Engineer: What surface does this nanobody cover on its target, the nitrogen fixation protein NifT from Pseudomonadota?

Analyst: Mostly strands and adjoining loops, with several small, nonpolar side chains. The structures and binding changes here all come from computation, with no lab measurement.

Engineer: The target sequence is: MPEVILRRNAQGTLLCYVAKRDLEAAVVAMEHDAEDRWGGTLSLANGERFFIEPRSSRPALPVTLRANKV

The starting nanobody, numbered sequentially rather than by an antibody scheme, is: EVQLVESGGGLVRAGGSLRLSCAASLRISDSTVFVMGWFRQDPGKEREFVAAIVMSNGVTSYPDSVKGRFTISKDNARNAVYLQMNNLKPEDTAVYYCAVLLVDRDSLEADFYWGQGTQVTVSS

Predicted complex (target, then binder):
């Protein structure tokens, strides 16, 4: 169940759509959120945590990524 | 310590409405993201996420199963949240738990705190 869709809403809030749950939840914390390192562990408002492979640059949003529940 | 006080459950016919309330007593550090919300649990099933609100900015989250029918709102002065549940269906029958989620921004550690639960029963 490895895919999520990340996007920003009009207010700049990062949202995560979790297809398995058929829900979109706010990302309340993120391990790496910098121009030169982005990804790692995400914490969502429903209490779930996902790992996405860190990368060396911030991607354009929206983006579909593989994510493992952790 | 975190204490949660819930109210508002009961018995209602399908198509009806209920409003749940929950107030939390807690201390929150500056490094913590404070989220309040609701989960529910049917007999024989896993606890299901129903609604959450980020207390600092009001961003809400819902699964599609309740979207458009349930609305979470907040009162930061009282550290309280409310769940307005409209157009209730028999499948909404469950014990509803108020939850506090505290997420440390640095470690990403998350702590859940739960209320005792309140029964919501929707008869057809």
């Amino acid at each position: 169940m490895p895919e999520v869709i990340l996007r920003r809403n009009a207010q700049g809030t990062l949202l995560c759509y979790v297809a398995k749950r058929d829900l979109e939840a706010a990302v309340v914390a993120m391990e790496h959120d910098a121009e030169d390192r982005w990804g790692g562990t995400l914490s969502l408002a429903n209490g779930e945590r996902f790992f996405i492979e860190p990368r060396s640059s911030r991607p354009a949003l929206p983006v579909t990524l593989r994510a493992n529940k952790v | 310590e975190v204490q949660l006080v819930e109210s508002g459950g009961g018995l209602v016919r399908a198509g009806g409405s209920l409003r749940l309330s929950c107030a939390a007593s807690l201390r929150i550090s500056d490094s913590t993201v404070f989220v309040m919300g609701w989960f529910r649990q049917d007999p024989g099933k896993e606890r299901e996420f129903v609604a959450a609100i980020v207390m600092s900015n009001g961003v809400t989250s819902y699964p599609d199963s309740v979207k458009g029918r349930f609305t979470i709102s907040k009162d930061n002065a009282r550290n309280a949240v409310y769940l307005q549940m409209n157009n209730l269906k028999p499948e909404d029958t469950a014990v509803y738990y108020c939850a506090v989620l505290l997420v440390d921004r640095d470690s990403l550690e998350a702590d859940f705190y739960w209320g005792q639960g309140t029964q919501v029963t929707v008869s057809s």

That is our first reference, the design to beat. How does p.Ser61Arg/p.Leu101Phe/p.Leu108Ile compare?

Analyst: It is a far poorer predicted binder. In the reference, the binder's CDR2 Ser61 rests on target Ala25 and hydrogen-bonds to the Ala26 backbone. In CDR3, Leu101 meets target Ala45 and Gly47, and Leu108 covers Ala29 through Glu31. The candidate has no reliable placement, so crowding by arginine or phenylalanine is only a guess.

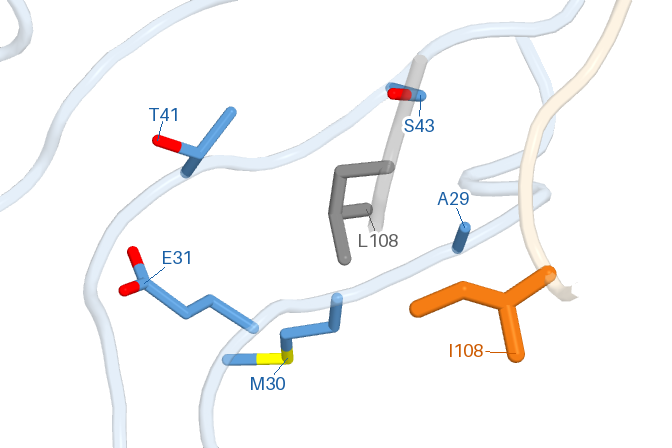
Mutation p.Leu108Ile laid onto the reference pose near target Ala29, Met30 and Glu31, with the old side chain gray, the new orange and target residues blue. Here and below, any dashes link polar atoms that lie close in one sampled model; the description keeps to bonds found in a majority of the models.

Engineer: What about p.Arg105Leu/p.Ala110Gln in CDR3?

Analyst: The modelled interface improves, making this the reference. Neither old residue had a steady contact. Leu105 now lies against target Ala29, while Gln110 hydrogen-bonds to the target's Gly47 backbone and leans on Arg49. Together these seem to outweigh the packing lost by binder Val103 and Leu108.

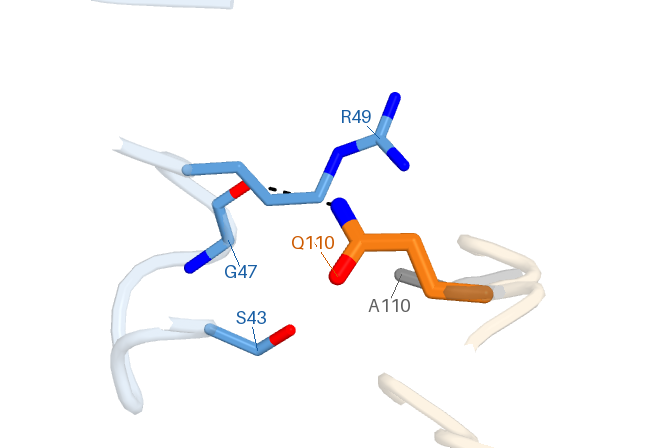
Mutation p.Ala110Gln beside target Ser43, Gly47 and Arg49.

Engineer: And p.Val54Ile/p.Thr60Pro/p.Ser107Thr?

Analyst: That is predicted to be helpful, and all three carry forward. In CDR2, Val54 only grazed target Val28, whereas the longer isoleucine packs against Ala26 and Val28. Binder Val103 regains Val28, though Pro63 leaves target Leu23. Positions 60 and 107 make no steady contact either way, so better nonpolar filling at 54 is a plausible, unisolated cause.

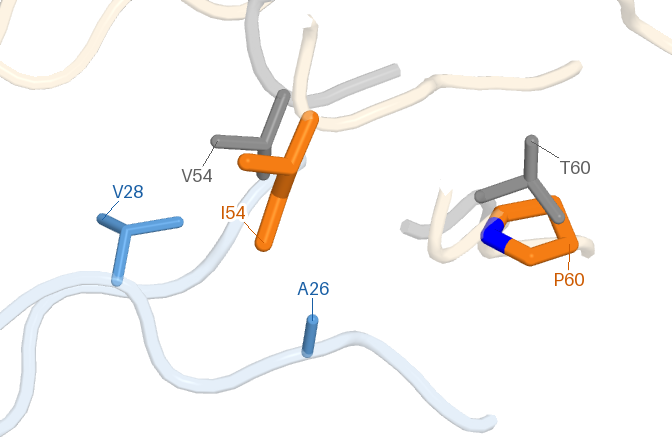
Mutations p.Val54Ile/p.Thr60Pro with target Ala26 and Val28.

Engineer: How does p.Val33Thr/p.Leu108Ala/p.Phe112Tyr fare?

Analyst: The modelled interface deteriorates sharply. CDR1 Thr33 keeps valine's contact with target Val28, and CDR3 Tyr112 adds a hydrogen bond to the Gly47 backbone. But Ala108 gives up Glu31 and just brushes Arg49, while binder Leu101 and Leu105 lose target Ala45 and Ala29. The new bond apparently cannot repay the lost packing.

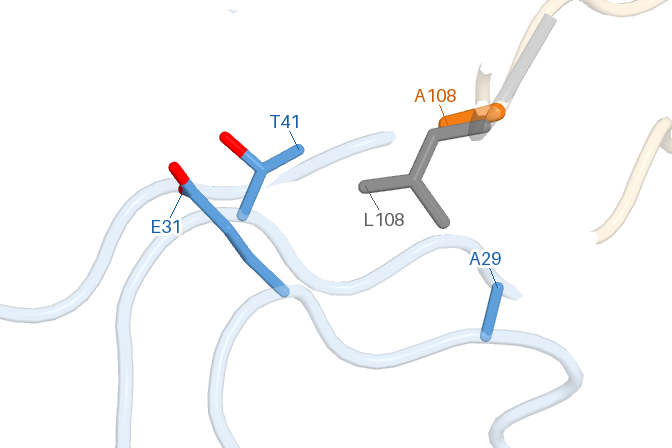
Mutation p.Leu108Ala near target Ala29, Glu31 and Thr41.

Engineer: What does p.Ile54Val/p.Ser61Gly do?

Analyst: It is predicted to be very damaging. Val54 scarcely reaches target Ala26 and Val28, and Gly61 loses serine's bond to Ala26 and most of its contact with Ala25. Both side chains shrink, probably loosening CDR2 from that strand.

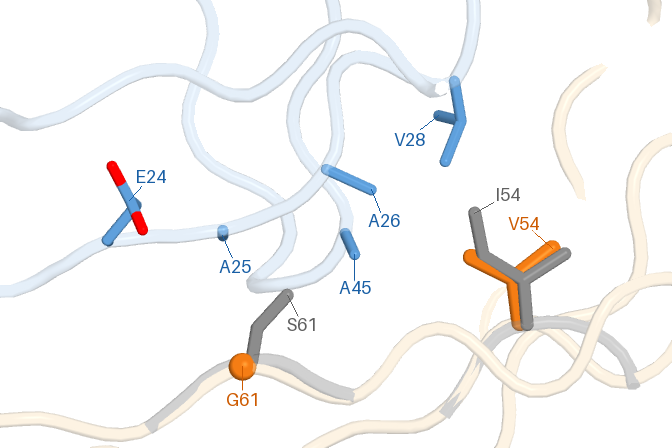
Mutations p.Ile54Val/p.Ser61Gly with target Ala25, Ala26 and Val28.

Engineer: Take p.Ala52Asp/p.Val103Ile.

Analyst: This is a much poorer predicted binder, with no dependable pose. In the reference, CDR2 Ala52 sits on target Ala45 and CDR3 Val103 on Val28. Both replacements add bulk, and aspartate may also bury a charge against a methyl group.

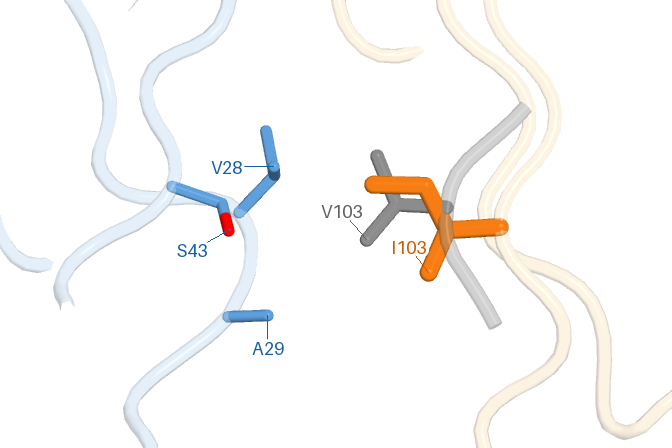
Mutation p.Val103Ile laid onto the reference pose by target Val28, Ala29 and Ser43.

Engineer: What happens with p.Ser29Pro/p.Asp104Arg?

Analyst: The pair is predicted to be advantageous and becomes the reference. Neither CDR1 position 29 nor CDR3 position 104 holds a steady contact, before or after. Binder Leu108 gains target Thr41 while Leu105 slips off Ala29. The contacts leave the gain unexplained, though loop shape or charge could matter.

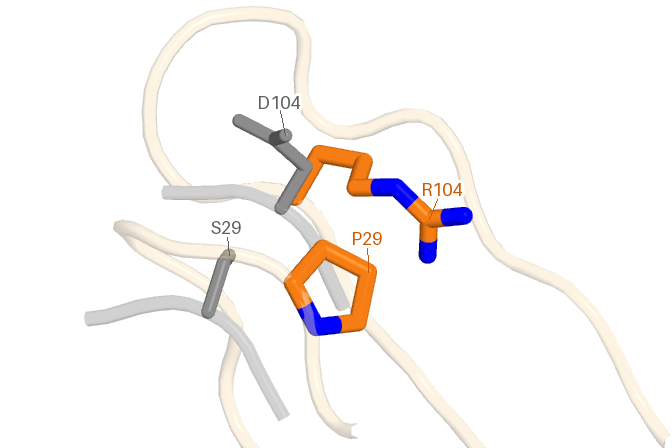
Mutations p.Ser29Pro/p.Asp104Arg, with no target residue close enough to draw.

Engineer: And p.Asn57Phe/p.Leu108Tyr?

Analyst: It is predicted to be strongly harmful. CDR2 position 57 loses its faint touch on target Thr13. Tyr108 gives up Thr41 but spreads over Ala29 through Glu31, hydrogen-bonding to the Met30 and Glu31 backbone and, through its own backbone, to Arg49. Binder Leu101 leaves target Ala45, suggesting that CDR3 gains these bonds at a cost to its seating.

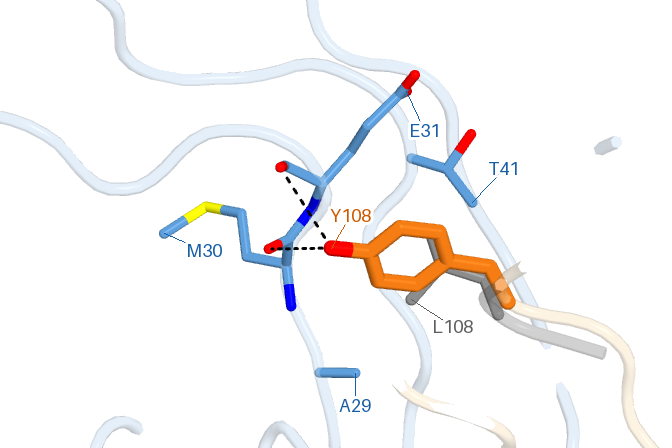
Mutation p.Leu108Tyr near target Ala29, Met30, Glu31 and Thr41.

Engineer: How about p.Ala52Leu/p.Asn57Gln?

Analyst: The modelled interface deteriorates greatly, leaving no trustworthy pose. Asn57 hardly touched target Thr13, while Ala52 packed against Ala45. With leucine and aspartate both appearing in poorer candidates, limited room at 52 is a reasonable inference.

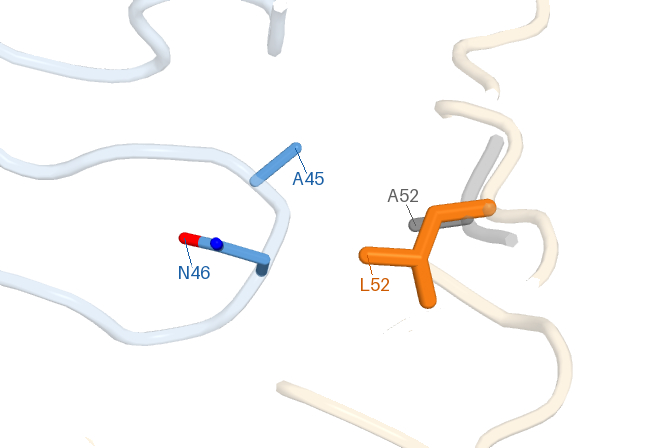
Mutation p.Ala52Leu beside target Ala45 and Asn46.

Engineer: What of p.Val103Asn/p.Leu108Val/p.Phe112Leu?

Analyst: That makes a far poorer predicted binder. Asn103 still meets target Val28, and Val108 adds Ala29 and bonds through its backbone to Ser43 and Arg49. However, Leu112 loses Gly47, and binder Gln110 switches its bond from target Gly47 to Leu44. Binder Val35 and Leu101 both leave Ala45, which may cost more than the new contacts supply.

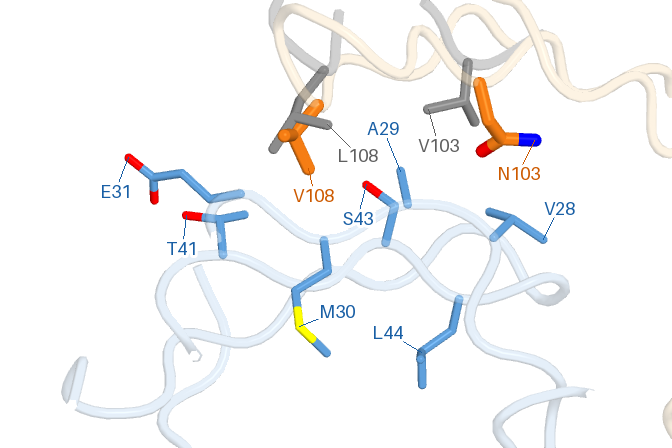
Mutations p.Val103Asn/p.Leu108Val with target Val28, Ala29, Glu31, Thr41 and Ser43.

Engineer: Consider p.Ile54Val/p.Ser61Thr.

Analyst: It is predicted to be harmful. Thr61 keeps serine's contacts with target Ala25 and Ala26, but Val54 only skims Val28. Binder Val35 loses target Ala45, and framework Asp64 loses its packing and backbone bond with target Asp22. The drop is smaller than with Val54 and Gly61, hinting that the hydroxyl matters, although the references differ.

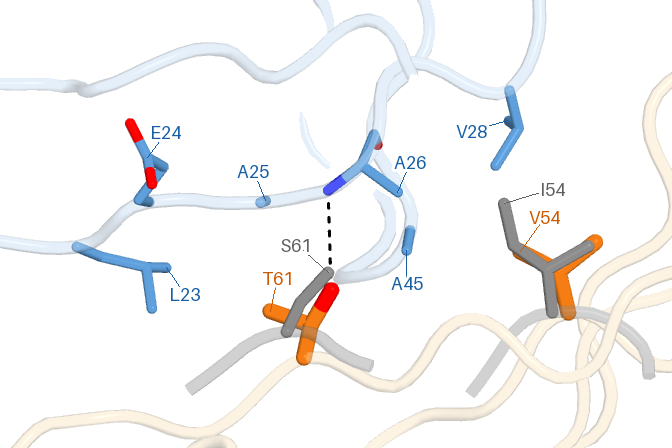
Mutations p.Ile54Val/p.Ser61Thr with target Ala25, Ala26 and Val28.

Engineer: And p.Ser61Lys/p.Leu108Ile?

Analyst: The prediction is severely damaging, and the placement is uncertain. Lysine puts a long, charged chain where serine fitted against target Ala25 and Ala26, plausibly too much for the space. Isoleucine might also disturb leucine's fit on Glu31 and Thr41.

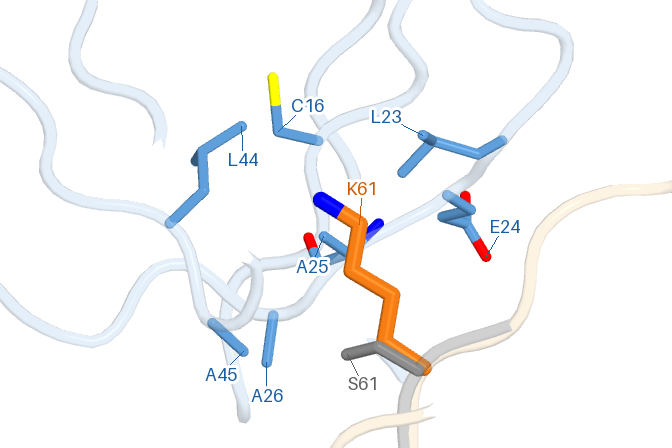
Mutation p.Ser61Lys laid onto the reference pose near target Leu23, Ala25 and Ala26.

Engineer: Where does p.Ile54Tyr/p.Val103Ile land?

Analyst: It is a much poorer predicted binder, without a credible pose. Both original residues pack on target Val28, so enlarging them together may overfill that spot.

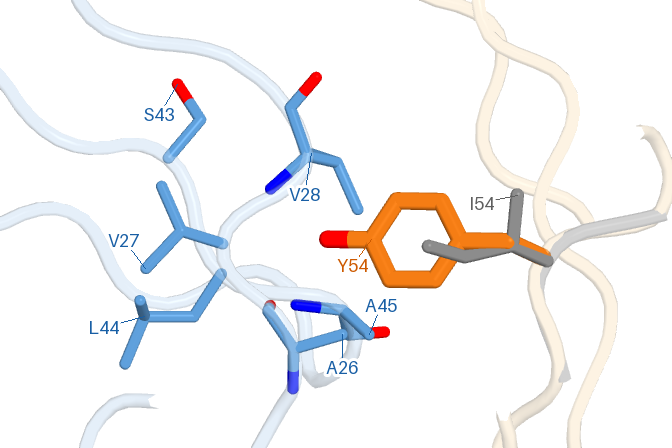
Mutation p.Ile54Tyr laid onto the reference pose near target Ala26, Val28 and Ala45.

Engineer: What about p.Ser61Arg/p.Phe112Met?

Analyst: The modelled interface deteriorates drastically, and no pose is convincing. Arginine replaces the small hydroxyl-bearing residue by target Ala26, and flexible methionine replaces the flat ring on Gly47. Either could be responsible.

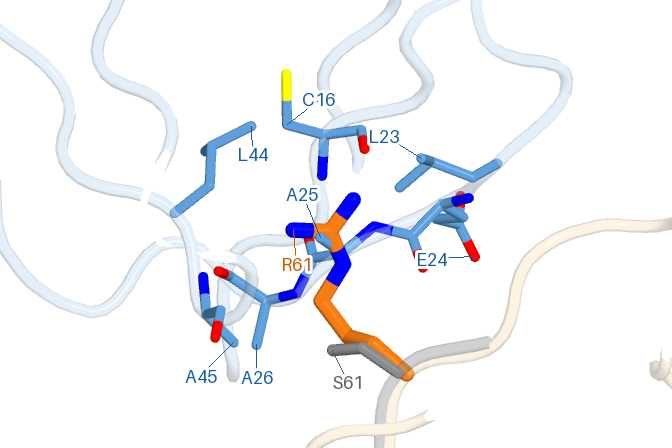
Mutation p.Ser61Arg laid onto the reference pose near target Leu23, Ala25 and Ala26.

Engineer: How does p.Asn57Asp/p.Val103Leu compare?

Analyst: It is predicted to be very harmful. Asp57 has no steady contact, and Leu103 merely brushes target Val28, where valine packed. Binder Ile54, Leu101 and Leu108 lose target Ala26, Ala45 and Thr41 respectively, despite a new backbone bond from Leu108 to Arg49. Valine's compact shape may let its neighbors settle.

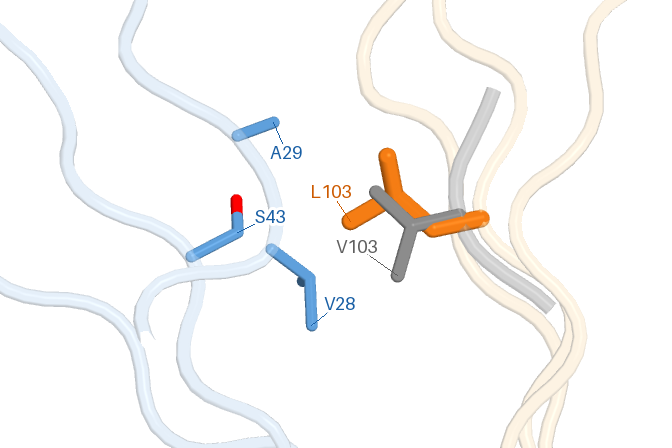
Mutation p.Val103Leu by target Val28, Ala29 and Ser43.

Engineer: And p.Leu101Val/p.Leu105Phe?

Analyst: Predicted binding is far poorer. Val101 barely reaches target Ala45, and Phe105, like the leucine before it, only grazes Ala29. The shortened reach at 101 is the likelier cause.

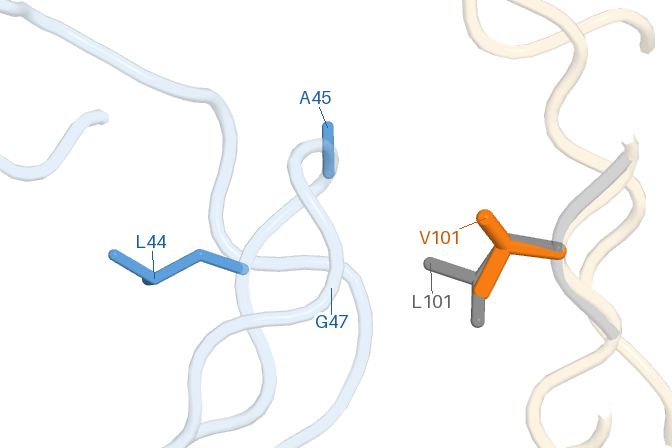
Mutation p.Leu101Val near target Leu44, Ala45 and Gly47.

Engineer: What does p.Val59Thr/p.Ser61Val give?

Analyst: It is predicted to be highly damaging, with no reliable placement. Threonine adds polarity where CDR2 Val59 lay on target Thr13, and valine removes the hydroxyl beside the Ala26 backbone. Their effects cannot be separated.

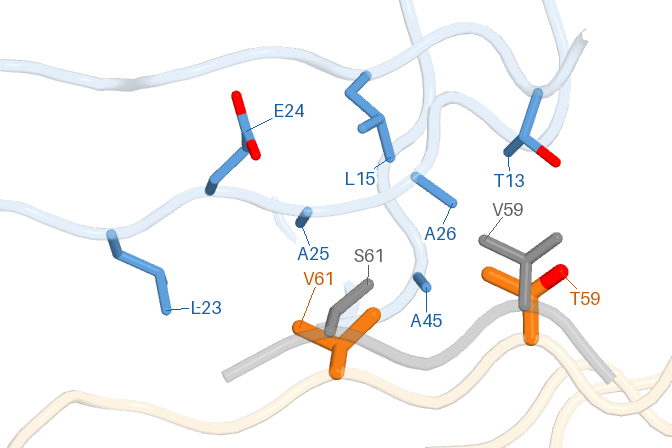
Mutations p.Val59Thr/p.Ser61Val with target Thr13, Ala25 and Ala26.

Engineer: How about p.Ile28Val/p.Pro60Ala/p.Phe112Tyr?

Analyst: The modelled interface deteriorates. Binder positions 28, in CDR1, and 60 have no steady contact either way. Tyr112 stays on target Gly47 and bonds to its backbone, and binder Gln110 gains a bond to Ser43. Yet binder Val35 and Leu101 lose target Ala45, again suggesting that extra hydrogen bonds do not replace that packing.

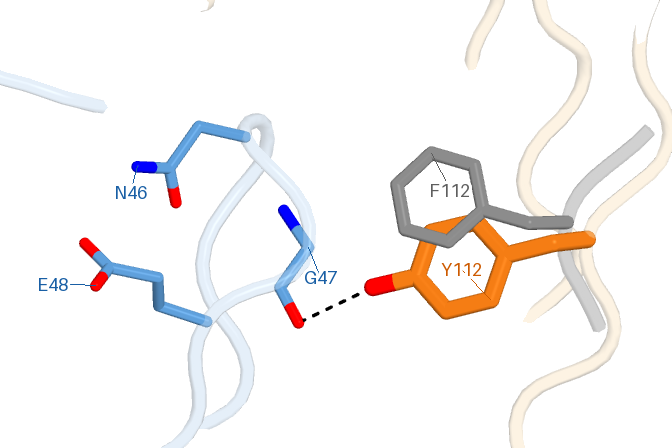
Mutation p.Phe112Tyr beside target Asn46, Gly47 and Glu48.

Engineer: Which design is best overall?

Analyst: The one carrying p.Ser29Pro/p.Val54Ile/p.Thr60Pro/p.Asp104Arg/p.Arg105Leu/p.Ser107Thr/p.Ala110Gln is a far better predicted binder than the start, with a confidently modelled interface. Its sequence is: EVQLVESGGGLVRAGGSLRLSCAASLRIPDSTVFVMGWFRQDPGKEREFVAAIIMSNGVPSYPDSVKGRFTISKDNARNAVYLQMNNLKPEDTAVYYCAVLLVRLDTLEQDFYWGQGTQVTVSS

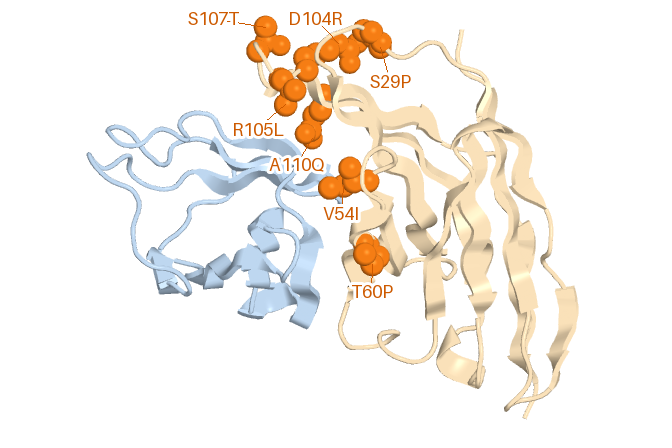
The final complex, target pale blue and binder pale orange, with side chains that differ from the start as orange spheres.

Engineer: So what does this target want from a binder?

Analyst: The predictions favor closely fitted nonpolar side chains: the binder's Val35, Ala52 and Leu101 around target Ala45, and its Val33, Ile54 and Val103 around target Val28. They also favor a small serine at 61 for the target's Ala26 backbone, glutamine at 110 and phenylalanine at 112 for Gly47, and leucine at 108 for Glu31 and Thr41. Binder Phe49 on target Leu23 and Asn46, Val59 on Thr13, and Asp64 on Asp22, despite their like charges, complete the interface.

They disfavor bulk or charge at binder positions 52 and 61, replacing Val103, shortening Ile54 or Leu101, and gaining hydrogen bonds at the expense of packing on target Ala45. Since every candidate combines mutations, each single-position preference remains an inference.